# Fitting a nanobody to cob(I)alamin adenosyltransferase

This site on cob(I)alamin adenosyltransferase, from an unclassified Lachnospiraceae bacterium, mixes hydrophobic side chains with charged groups and exposed backbone. A binder has to cover the oily surface while making up for the water it strips from polar atoms nearby. All structures and outcomes here are computed predictions, plausible but untested by experiment.

Target sequence: MVHIYYGNGKGKTTAATGLALRAASRGYQVLFVQFLKDGTSGEIACLRKMDGVDVLTQKGSYPFFSSMTEEQKEAAAKEYSDLADKGLLFLKEEGKAKRLLVLDEVLHAIRYHLLPEERLLELLSYSNETREIVLTGYNPSERILSAADYITEMQKVRHPYDVGITSREGIEW

Starting nanobody: QVQLQESGGGLVQPGGSLRLSCAASGTISTPFLMGWYRQAPGKERELVASIFGKGNTNYAESVEGRFTISRDNVKNTLYLQMNSLKPEDTAMYYCRDLYYDSWGQGTQVTVSS

Here is the predicted structure of the unmutated complex.
């Protein structure tokens, strides 16, 4: 089945991480793929240490999308295409093991045109009862929404940055 | 790029054992997802076993309980221990690194009385 956590609120990656933990505890093989992040958050280090969980992140270091050169965009697009290929191979492999693929921030990568939407839709076509797929980000297209079985929107109601409190270790990163 | 070299194939009687090895070389990081595939004459290449991440394994139903996949991350070597071999296990066996999308050249296994 396909799961989407989207919206402008906090909790998307946290929810996906929690589902990865639950699935691994029940014998799922988990591949956690992260787009667009620098890989320094504490949950990534913990996920890499978990039995039954493996993590793929970008190897390159890139500035915010608005500051990327065309060469940096091409390099990022190539890396994200390679991450999607590995996700696809992970879903297509036959066997008894149940698998969960997490595509963290993939909806942002599509929004920035660093991954074609058709590549994501191809991945989603391999979902079934033994192949779970989780997407995070915001502004999913109607085509992506129509392919999902679980859809959860995280709407911001209140956030500490509105009163001058910035990112905190262990909470935002 | 990664280069893969299989070894350990040969002729064996039914009920016998073989251990296949796949040495990885070249400019690589620690392998992420690797597998053994086989191709019998006139058939398509099929998955035999794969190993994911820190030691999560996946087996074709036809080999489960008889074959064991493992790897040595220090030596960058993938293994397939094949026990209780049957004539239907006769095939060319290939090592694959799915992270680099690379194949070895294969090693022949023949199970014949």
């Amino acid at each position: 089945m396909v799961h989407i956590y989207y919206g402008n609120g906090k909790g998307k990656t946290t929810a996906a991480t929690g589902l990865a933990l639950r699935a691994a505890s029940r014998g799922y093989q988990v591949l956690f793929v992260q787009f667009l992040k620098d890989g320094t958050s504490g949950e990534i280090a913990c996920l890499r240490k978990m039995d039954g969980v493996d993590v793929l992140t970008q190897k390159g270091s890139y500035p915010f999308f608005s500051s990327m050169t065309e060469e940096q965009k091409e390099a990022a697009a190539k890396e994200y295409s390679d991450l999607a290929d590995k996700g696809l191979l992970f879903l297509k492999e036959e066997g008894k093991a149940k698998r969960l693929l997490v595509l963290d921030e993939v909806l942002h990568a599509i929004r920035y045109h660093l991954l074609p939407e058709e590549r994501l839709l191809e991945l989603l076509s391999y979902s079934n009862e033994t192949r779970e797929i989780v997407l995070t980000g915001y502004n999913p297209s109607e085509r992506i929404l129509s392919a999902a079985d679980y859809i959860t929107e995280m709407q911001k109601v209140r956030h500490p940055y509105d009163v001058g409190i910035t990112s905190r270790e262990g909470i935002e990163w | 790029q990664v280069q893969l070299q299989e070894s350990g194939g040969g002729l064996v009687q039914p009920g016998g054992s073989l251990r296949l090895s796949c040495a990885a070389s070249g400019t690589i990081s620690t392998p992420f997802l690797m597998g053994w595939y086989r191709q019998a004459p006139g058939k398509e290449r099929e998955l035999v076993a794969s190993i994911f991440g820190k030691g999560n394994t996946n087996y074709a139903e036809s080999v489960e309980g008889r074959f064991t996949i493992s790897r040595d991350n220090v030596k960058n070597t993938l293994y397939l221990q094949m026990n209780s071999l049957k004539p239907e296990d006769t095939a060319m066996y290939y090592c694959r690194d799915l992270y680099y999308d690379s194949w070895g050249q294969g090693t022949q296994v023949t199970v014949s009385s």

Numbering runs sequentially along each chain, without an antibody scheme. Every replacement is in the binder and is made on the best design so far.

## 1. Phe32Tyr, Asn56Ile and Tyr59Gln

Phe32 in CDR1 rests against target Leu31 and Asp54. In CDR2, Asn56 meets target Gln29 and Tyr59 grazes target Gly95. The prediction places this design below the starting nanobody. It has no reliable docked structure, so contacts cannot explain the loss.

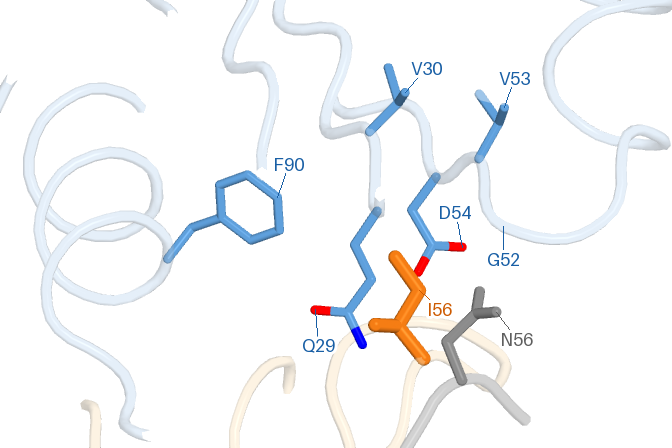
Asn56Ile, with the old side chain in gray, the new one in orange, and target residues including Gln29, Gly52 and Asp54 in blue. The close-ups each come from a single predicted structure, whose polar contacts are dashed; the discussion ignores those that don't recur across predictions.

## 2. Pro31Tyr and Asn56Arg

Pro31 in CDR1 has no lasting contact, while Asn56 lies against target Gln29. The pair is predicted to be strongly affinity-enhancing and is carried forward.

Arg56 hydrogen-bonds to the backbone of target Ala24 and Tyr28 and lies along Gly27, Gln29 and Gly52. Tyr31 only brushes target Asp54. Binder Asn58 gains a hydrogen bond to target Glu93, and binder Lys54 loses one to target Met50. Arginine's reach toward backbone carbonyls is a plausible benefit, though this design does not separate the two replacements.

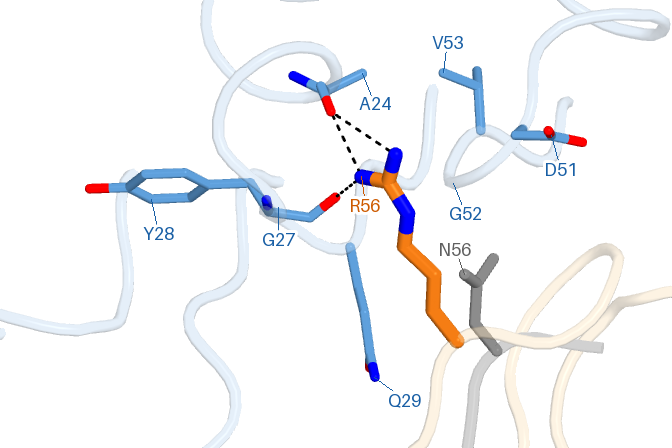
Asn56Arg beside target Ala24, Gly27, Tyr28 and Gln29.

## 3. Leu33Asn, Thr57His and Asn58Ser

Leu33 in CDR1 skims target Glu93 and Arg99. In CDR2, the Thr57 backbone bonds to target Gln29, and Asn58 bonds to target Glu93 and the backbone of Glu94, Lys96 and Ala97. With these replacements, modelled engagement is far worse than for design 2, and the placement is uncertain. Serine may be too short for the Asn58 network, but either other change could contribute.

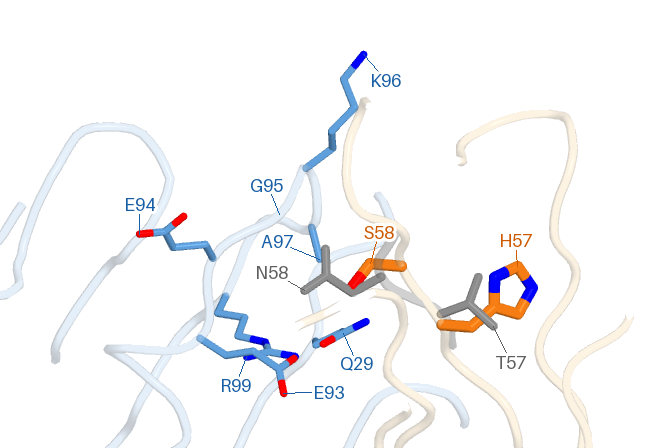
Asn58Ser and Thr57His, overlaid on the earlier pose, near target Gln29 and Glu93 through Ala97.

## 4. Gly53Ser

Gly53 in CDR2 makes no persistent contact. The computed binding call for serine here is a loss, so design 2 stays.

Ser53 hydrogen-bonds to target Asp54 through both backbone and side chain, and binder Phe32, Tyr59 and Tyr99 also gain contacts. However, binder Phe52 comes away from target Leu31. The new polar bonds may not repay the disturbed packing.

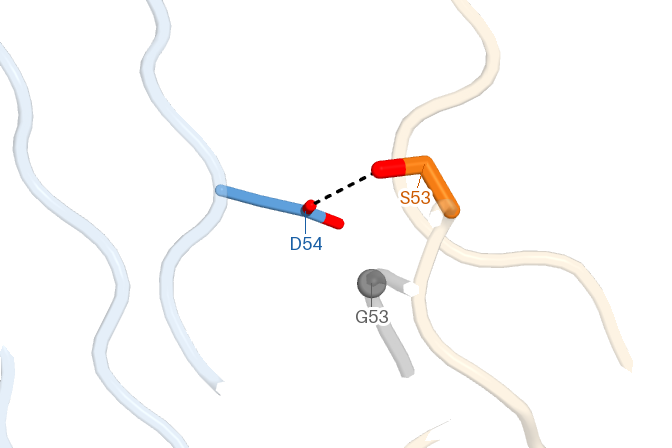
Gly53Ser beside target Asp54.

## 5. Leu33Ala

Leu33 has only glancing contact with target Glu93 and Arg99. The prediction puts alanine far below the best design so far, with no dependable binding geometry. Such light contacts do not explain the drop; leucine may instead support neighbouring binder side chains in this sequence.

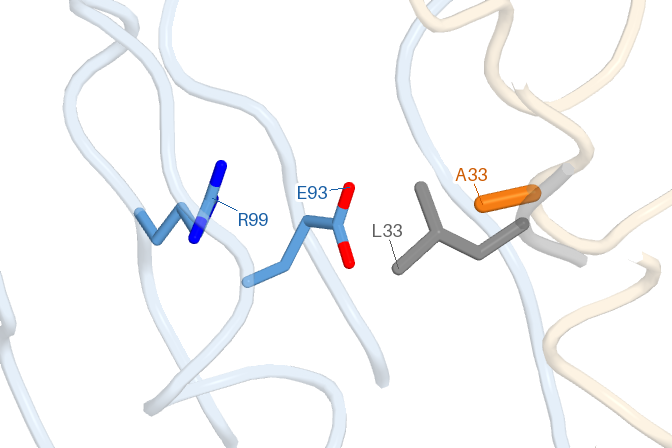
Leu33Ala near target Glu93 and Arg99.

## 6. Asn58Gln and Leu98Tyr

Asn58 bonds into the target loop from Glu93 to Ala97, and Leu98 in CDR3 leans on target Leu89. The pair is classed as strongly affinity-reducing in the model, which settles on no clear complex. Glutamine's extra methylene could push the amide out of register, although its effect is not isolated.

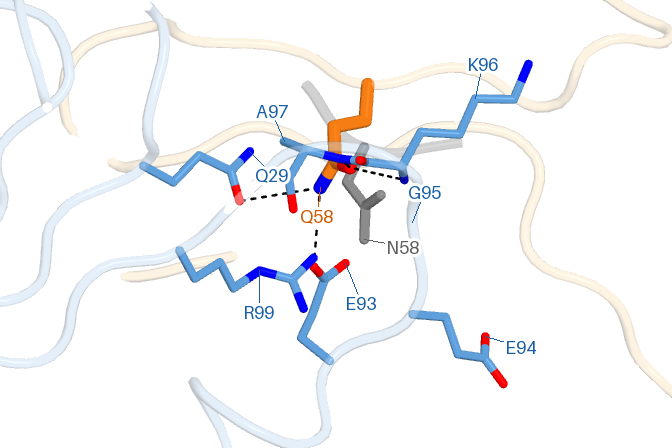
Asn58Gln beside target Glu93, Glu94, Lys96 and Ala97.

## 7. Leu33Ala, Phe52Met and Leu98Tyr

Leu33 grazes target Glu93 and Arg99, and Leu98 meets target Leu89. Phe52 in CDR2 covers target Gln29 through Leu31, Gly52 through Asp54, and Phe90. With all three replaced, the target is predicted to be engaged better than by design 2, and all three are kept.

Met52 covers a smaller patch, target Gln29 and Gly52 through Asp54. The backbones of binder Ala33 and Gly53 now bond to target Asp54. Tyr98 retains target Leu89 and adds a hydrogen bond to Glu93, while binder Asn58 loses its bonds to target Lys96 and Ala97.

Leu33Ala alone is a large predicted loss, so its effect depends on its partners. Slimming binder positions 33 and 52 together may let the backbone settle around target Asp54.

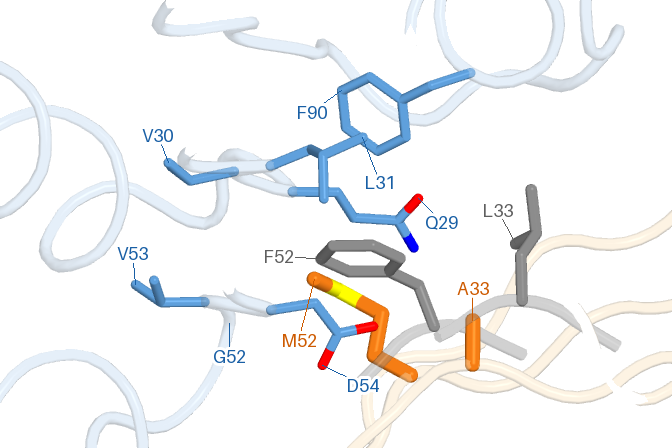
Phe52Met and Leu33Ala near target Gln29, Leu31, Asp54 and Phe90.

## 8. Tyr31Ile and Arg56Asn

Tyr31 brushes target Asp54, and Arg56 bonds to the backbone of target Ala24 and Tyr28. The predicted binding call is a large loss against design 7.

Ile31 finds no steady partner, and Asn56 bonds to the backbone of target Gly52 instead. Binder Ala33 loses its bond to target Asp54, and binder Met52 loses part of its packing. Together with design 2, this suggests that arginine's length matters, though position 31 changes both times.

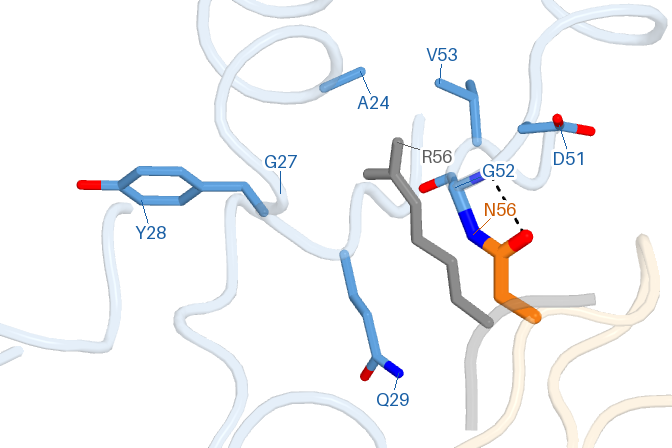
Arg56Asn beside target Ala24, Tyr28 and Gly52.

## 9. Ser50Gly and Asn58Asp

Ser50 in CDR2 hydrogen-bonds to target Glu93, and Asn58 to the backbone of target Glu94. Modelling places the pair far below design 7 and leaves the orientation unresolved. Glycine removes a hydroxyl, and aspartate swaps a donor for a negative charge, both probably unwelcome beside two glutamates.

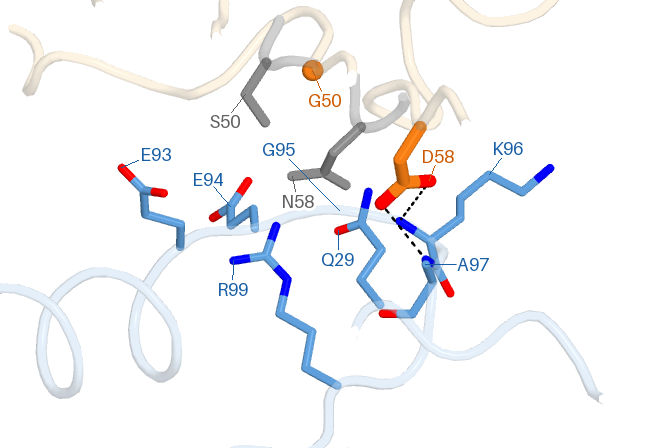
Asn58Asp and Ser50Gly near target Glu93, Glu94 and Lys96.

## 10. Ala33Asn, Met52Trp and Asn58Glu

The Ala33 backbone bonds to target Asp54, Met52 lies against target Gln29 and Gly52 through Asp54, and Asn58 bonds to target Glu94. The computed classification is strongly affinity-reducing, and no trustworthy complex emerges. Tryptophan may crowd the target's strands, and glutamate may be repelled by its acidic loop residues.

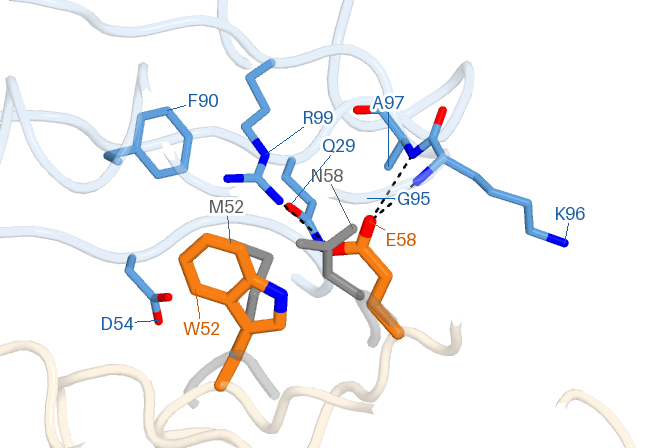
Met52Trp and Asn58Glu near target Gln29, Asp54, Phe90 and Lys96.

## 11. Phe32Ser, Ser50Lys and Thr57His

Phe32 covers target Leu31 and Asp54 through Leu56. Ser50 bonds to target Glu93, and the Thr57 backbone to target Gln29. With these replacements, expected engagement is far worse than for the best design so far. The pose is indeterminate, but lost aromatic packing and a lysine too long for serine's space are both plausible causes.

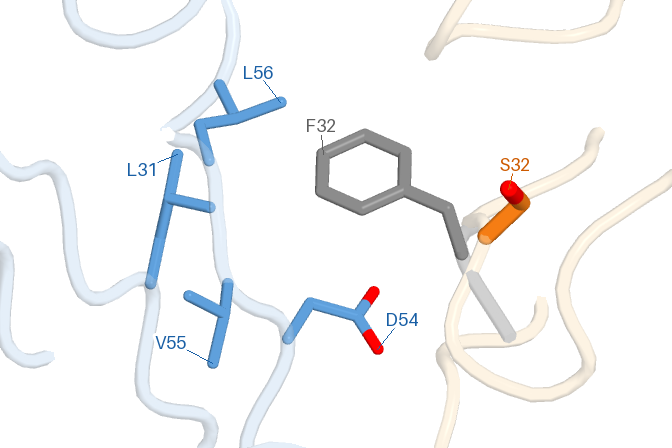
Phe32Ser, overlaid on the earlier pose, against target Leu31, Asp54, Val55 and Leu56.

## 12. Tyr99Trp

Tyr99 in CDR3 sits against target Leu56 and Lys59, and its backbone bonds to target Lys86. The modelled binding call is a large loss, with no reliable placement. This single replacement suggests that aromatic character is not enough here, perhaps because the broader indole does not fit.

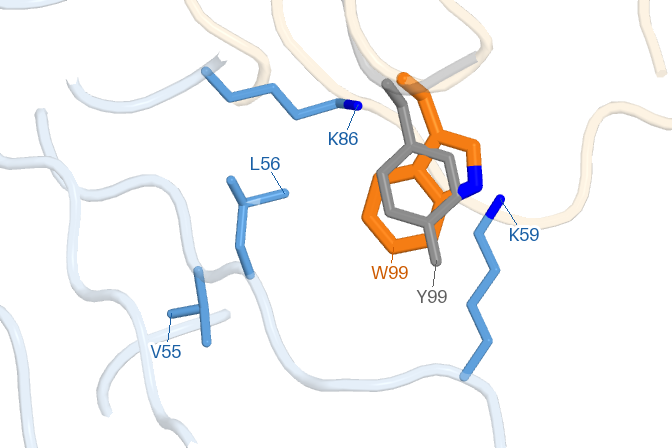
Tyr99Trp among target Val55, Leu56, Lys59 and Lys86.

## 13. Gly53Ser

The replacement from design 4 is now made on design 7, where the Gly53 backbone already bonds to target Asp54. The prediction places it above the best design so far, and it is carried forward.

Ser53 keeps that bond and adds another through its hydroxyl. Binder Ala33 lets go of target Asp54, while binder Asn58 regains the backbone of target Ala97. The reversal from design 4 may arise because the loop, now carrying Met52, is already positioned to accept serine without giving up packing.

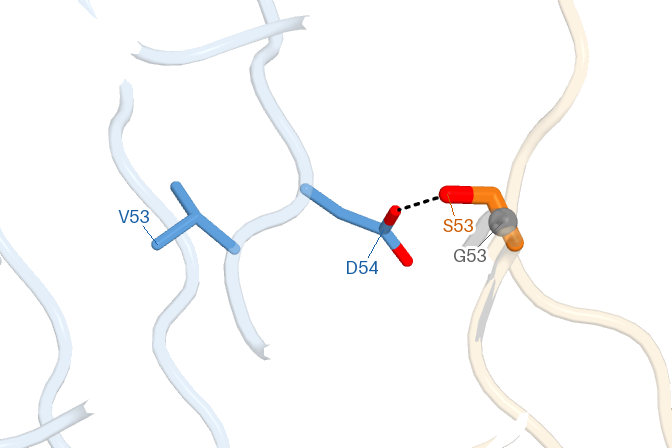
Gly53Ser beside target Val53 and Asp54.

## 14. Lys54Ala, Arg96Ala and Tyr98Glu

Lys54 in CDR2 bonds to the backbone of target Arg48 and lies along Lys49 and Asp51. In CDR3, Arg96 skims target Leu89, while Tyr98 covers that leucine and bonds to target Glu93. The set is predicted to be strongly affinity-reducing relative to design 13, with no well-defined complex. Glutamate probably suits neither of tyrosine's partners, and removing two positive charges may compound the mismatch.

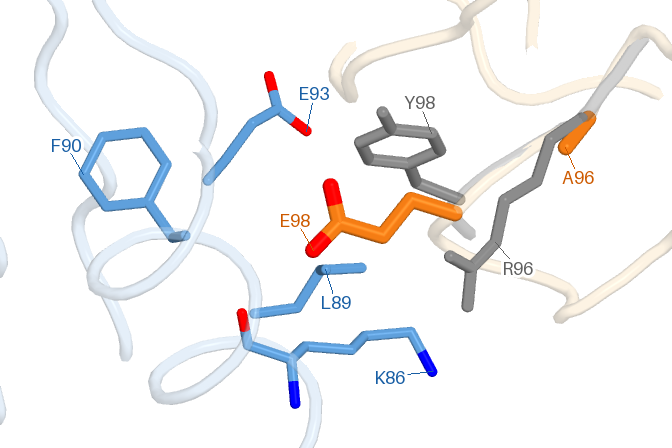
Tyr98Glu and Arg96Ala, overlaid on the earlier pose, near target Lys86, Leu89, Phe90 and Glu93.

## 15. Ser53Ala, Arg56Gly and Asn58Leu

Ser53 bonds to target Asp54, and Asn58 to target Glu93, Glu94 and Ala97. Arg56, besides its backbone partners, now has a salt bridge with target Asp51. With these replacements, computed engagement is far worse than for design 13, and docking is inconclusive. All three side chains lose their hydrogen-bond donors, which likely leaves polar target groups unsatisfied.

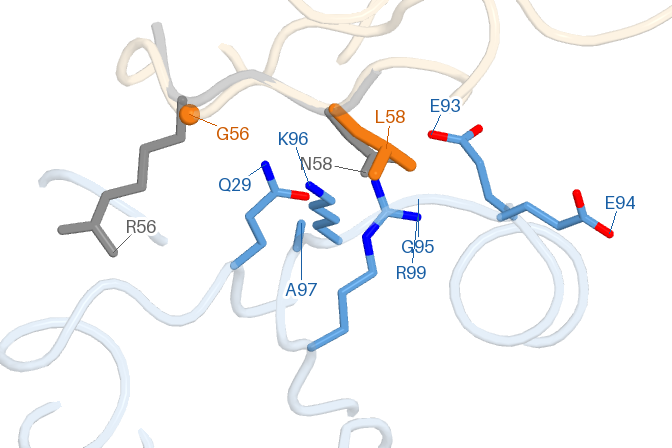
Asn58Leu and Arg56Gly, overlaid on the earlier pose, near target Gln29 and Glu93 through Ala97.

## 16. Met52Arg, Arg56Asn and Thr57Asn

Met52 and the Thr57 backbone both meet target Gln29, while Arg56 reaches target Ala24, Tyr28 and Asp51. The predicted binding call is a large loss, without a credible bound structure. Arginine at 52 may bury a charge where a nonpolar chain fits, and asparagine at 56 probably falls short of the former partners.

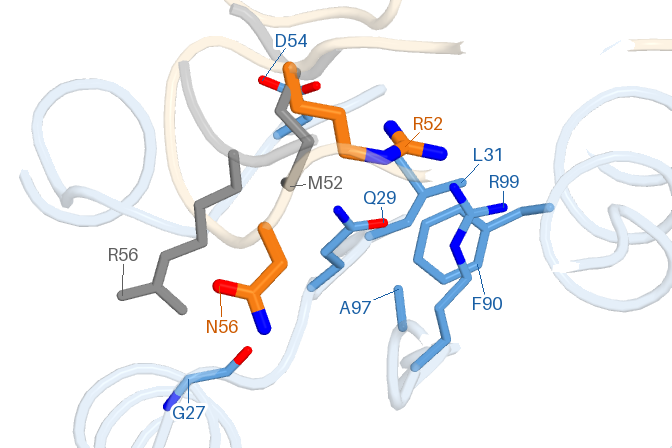
Met52Arg and Arg56Asn, overlaid on the earlier pose, near target Gly27, Gln29, Leu31 and Asp54.

## 17. Phe32Trp

Phe32 rests on target Leu31, Asp54 and Leu56. Modelling places tryptophan below the best design so far.

Trp32 keeps those partners and extends to target Lys86, Leu89 and Phe90, and binder Asn58 and Arg96 gain contacts too. The contacts do not explain the loss, although strain from the larger ring is possible.

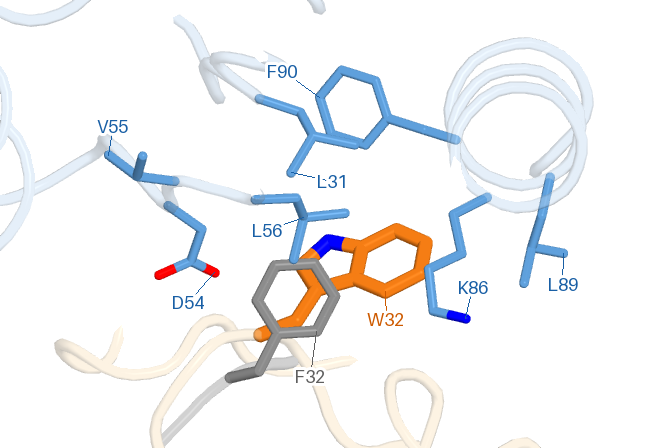
Phe32Trp among target Leu31, Asp54, Leu56, Lys86, Leu89 and Phe90.

## 18. Ser53Phe and Tyr98Gly

Ser53 bonds to target Asp54, and Tyr98 spans target Leu89 and Glu93. The pair is computed to be strongly affinity-reducing, and its position on the target is uncertain. Phenylalanine likely crowds the aspartate without offering a donor, while glycine removes both the ring and the hydroxyl of tyrosine.

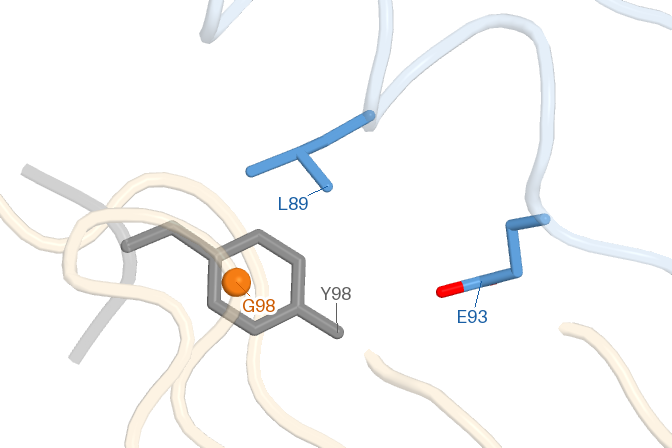
Tyr98Gly beside target Leu89 and Glu93.

## What this target wants from a binder

Design 13 is the best overall, predicted to be far better than the start and with a confidently modelled interface. It carries Pro31Tyr, Leu33Ala, Phe52Met, Gly53Ser, Asn56Arg and Leu98Tyr.

Final nanobody: QVQLQESGGGLVQPGGSLRLSCAASGTISTYFAMGWYRQAPGKERELVASIMSKGRTNYAESVEGRFTISRDNVKNTLYLQMNSLKPEDTAMYYCRDYYYDSWGQGTQVTVSS

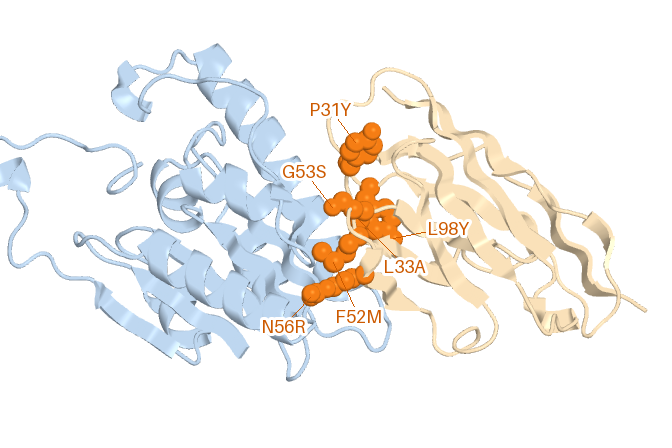
The whole final complex, with the target pale blue, the binder pale orange and side chains that differ from the start as orange spheres.

The predictions favor a CDR2 rich in hydrogen-bond donors of suitable length. A long arginine at binder position 56 reaches target Asp51 and the backbone of Ala24 and Tyr28. Short polar residues serve nearer partners: binder Ser53 at target Asp54, and binder Ser50 and Asn58 at the target's Glu93 loop. Binder Lys54 and the Thr57 backbone add bonds to target Arg48 and Gln29, while framework Leu47 and Glu64 meet target Glu93 and Lys96.

For packing, they favor phenylalanine at binder position 32 over target Leu31 and Leu56, tyrosine at 98 across target Leu89 and Glu93, and tyrosine at 99 beside target Leu56 and Lys59. The binder's flexible Met52, small Ala33 and Tyr98 are favored as a set, and Ser53 helps only in the design that has that set.

The predictions disfavor tryptophan at binder position 32 or 99, and alanine at 33 on its own. With less certainty, since these changes come in groups, they also disfavor removing CDR2's donors, altering binder Asn58, or placing acidic side chains near target Glu93.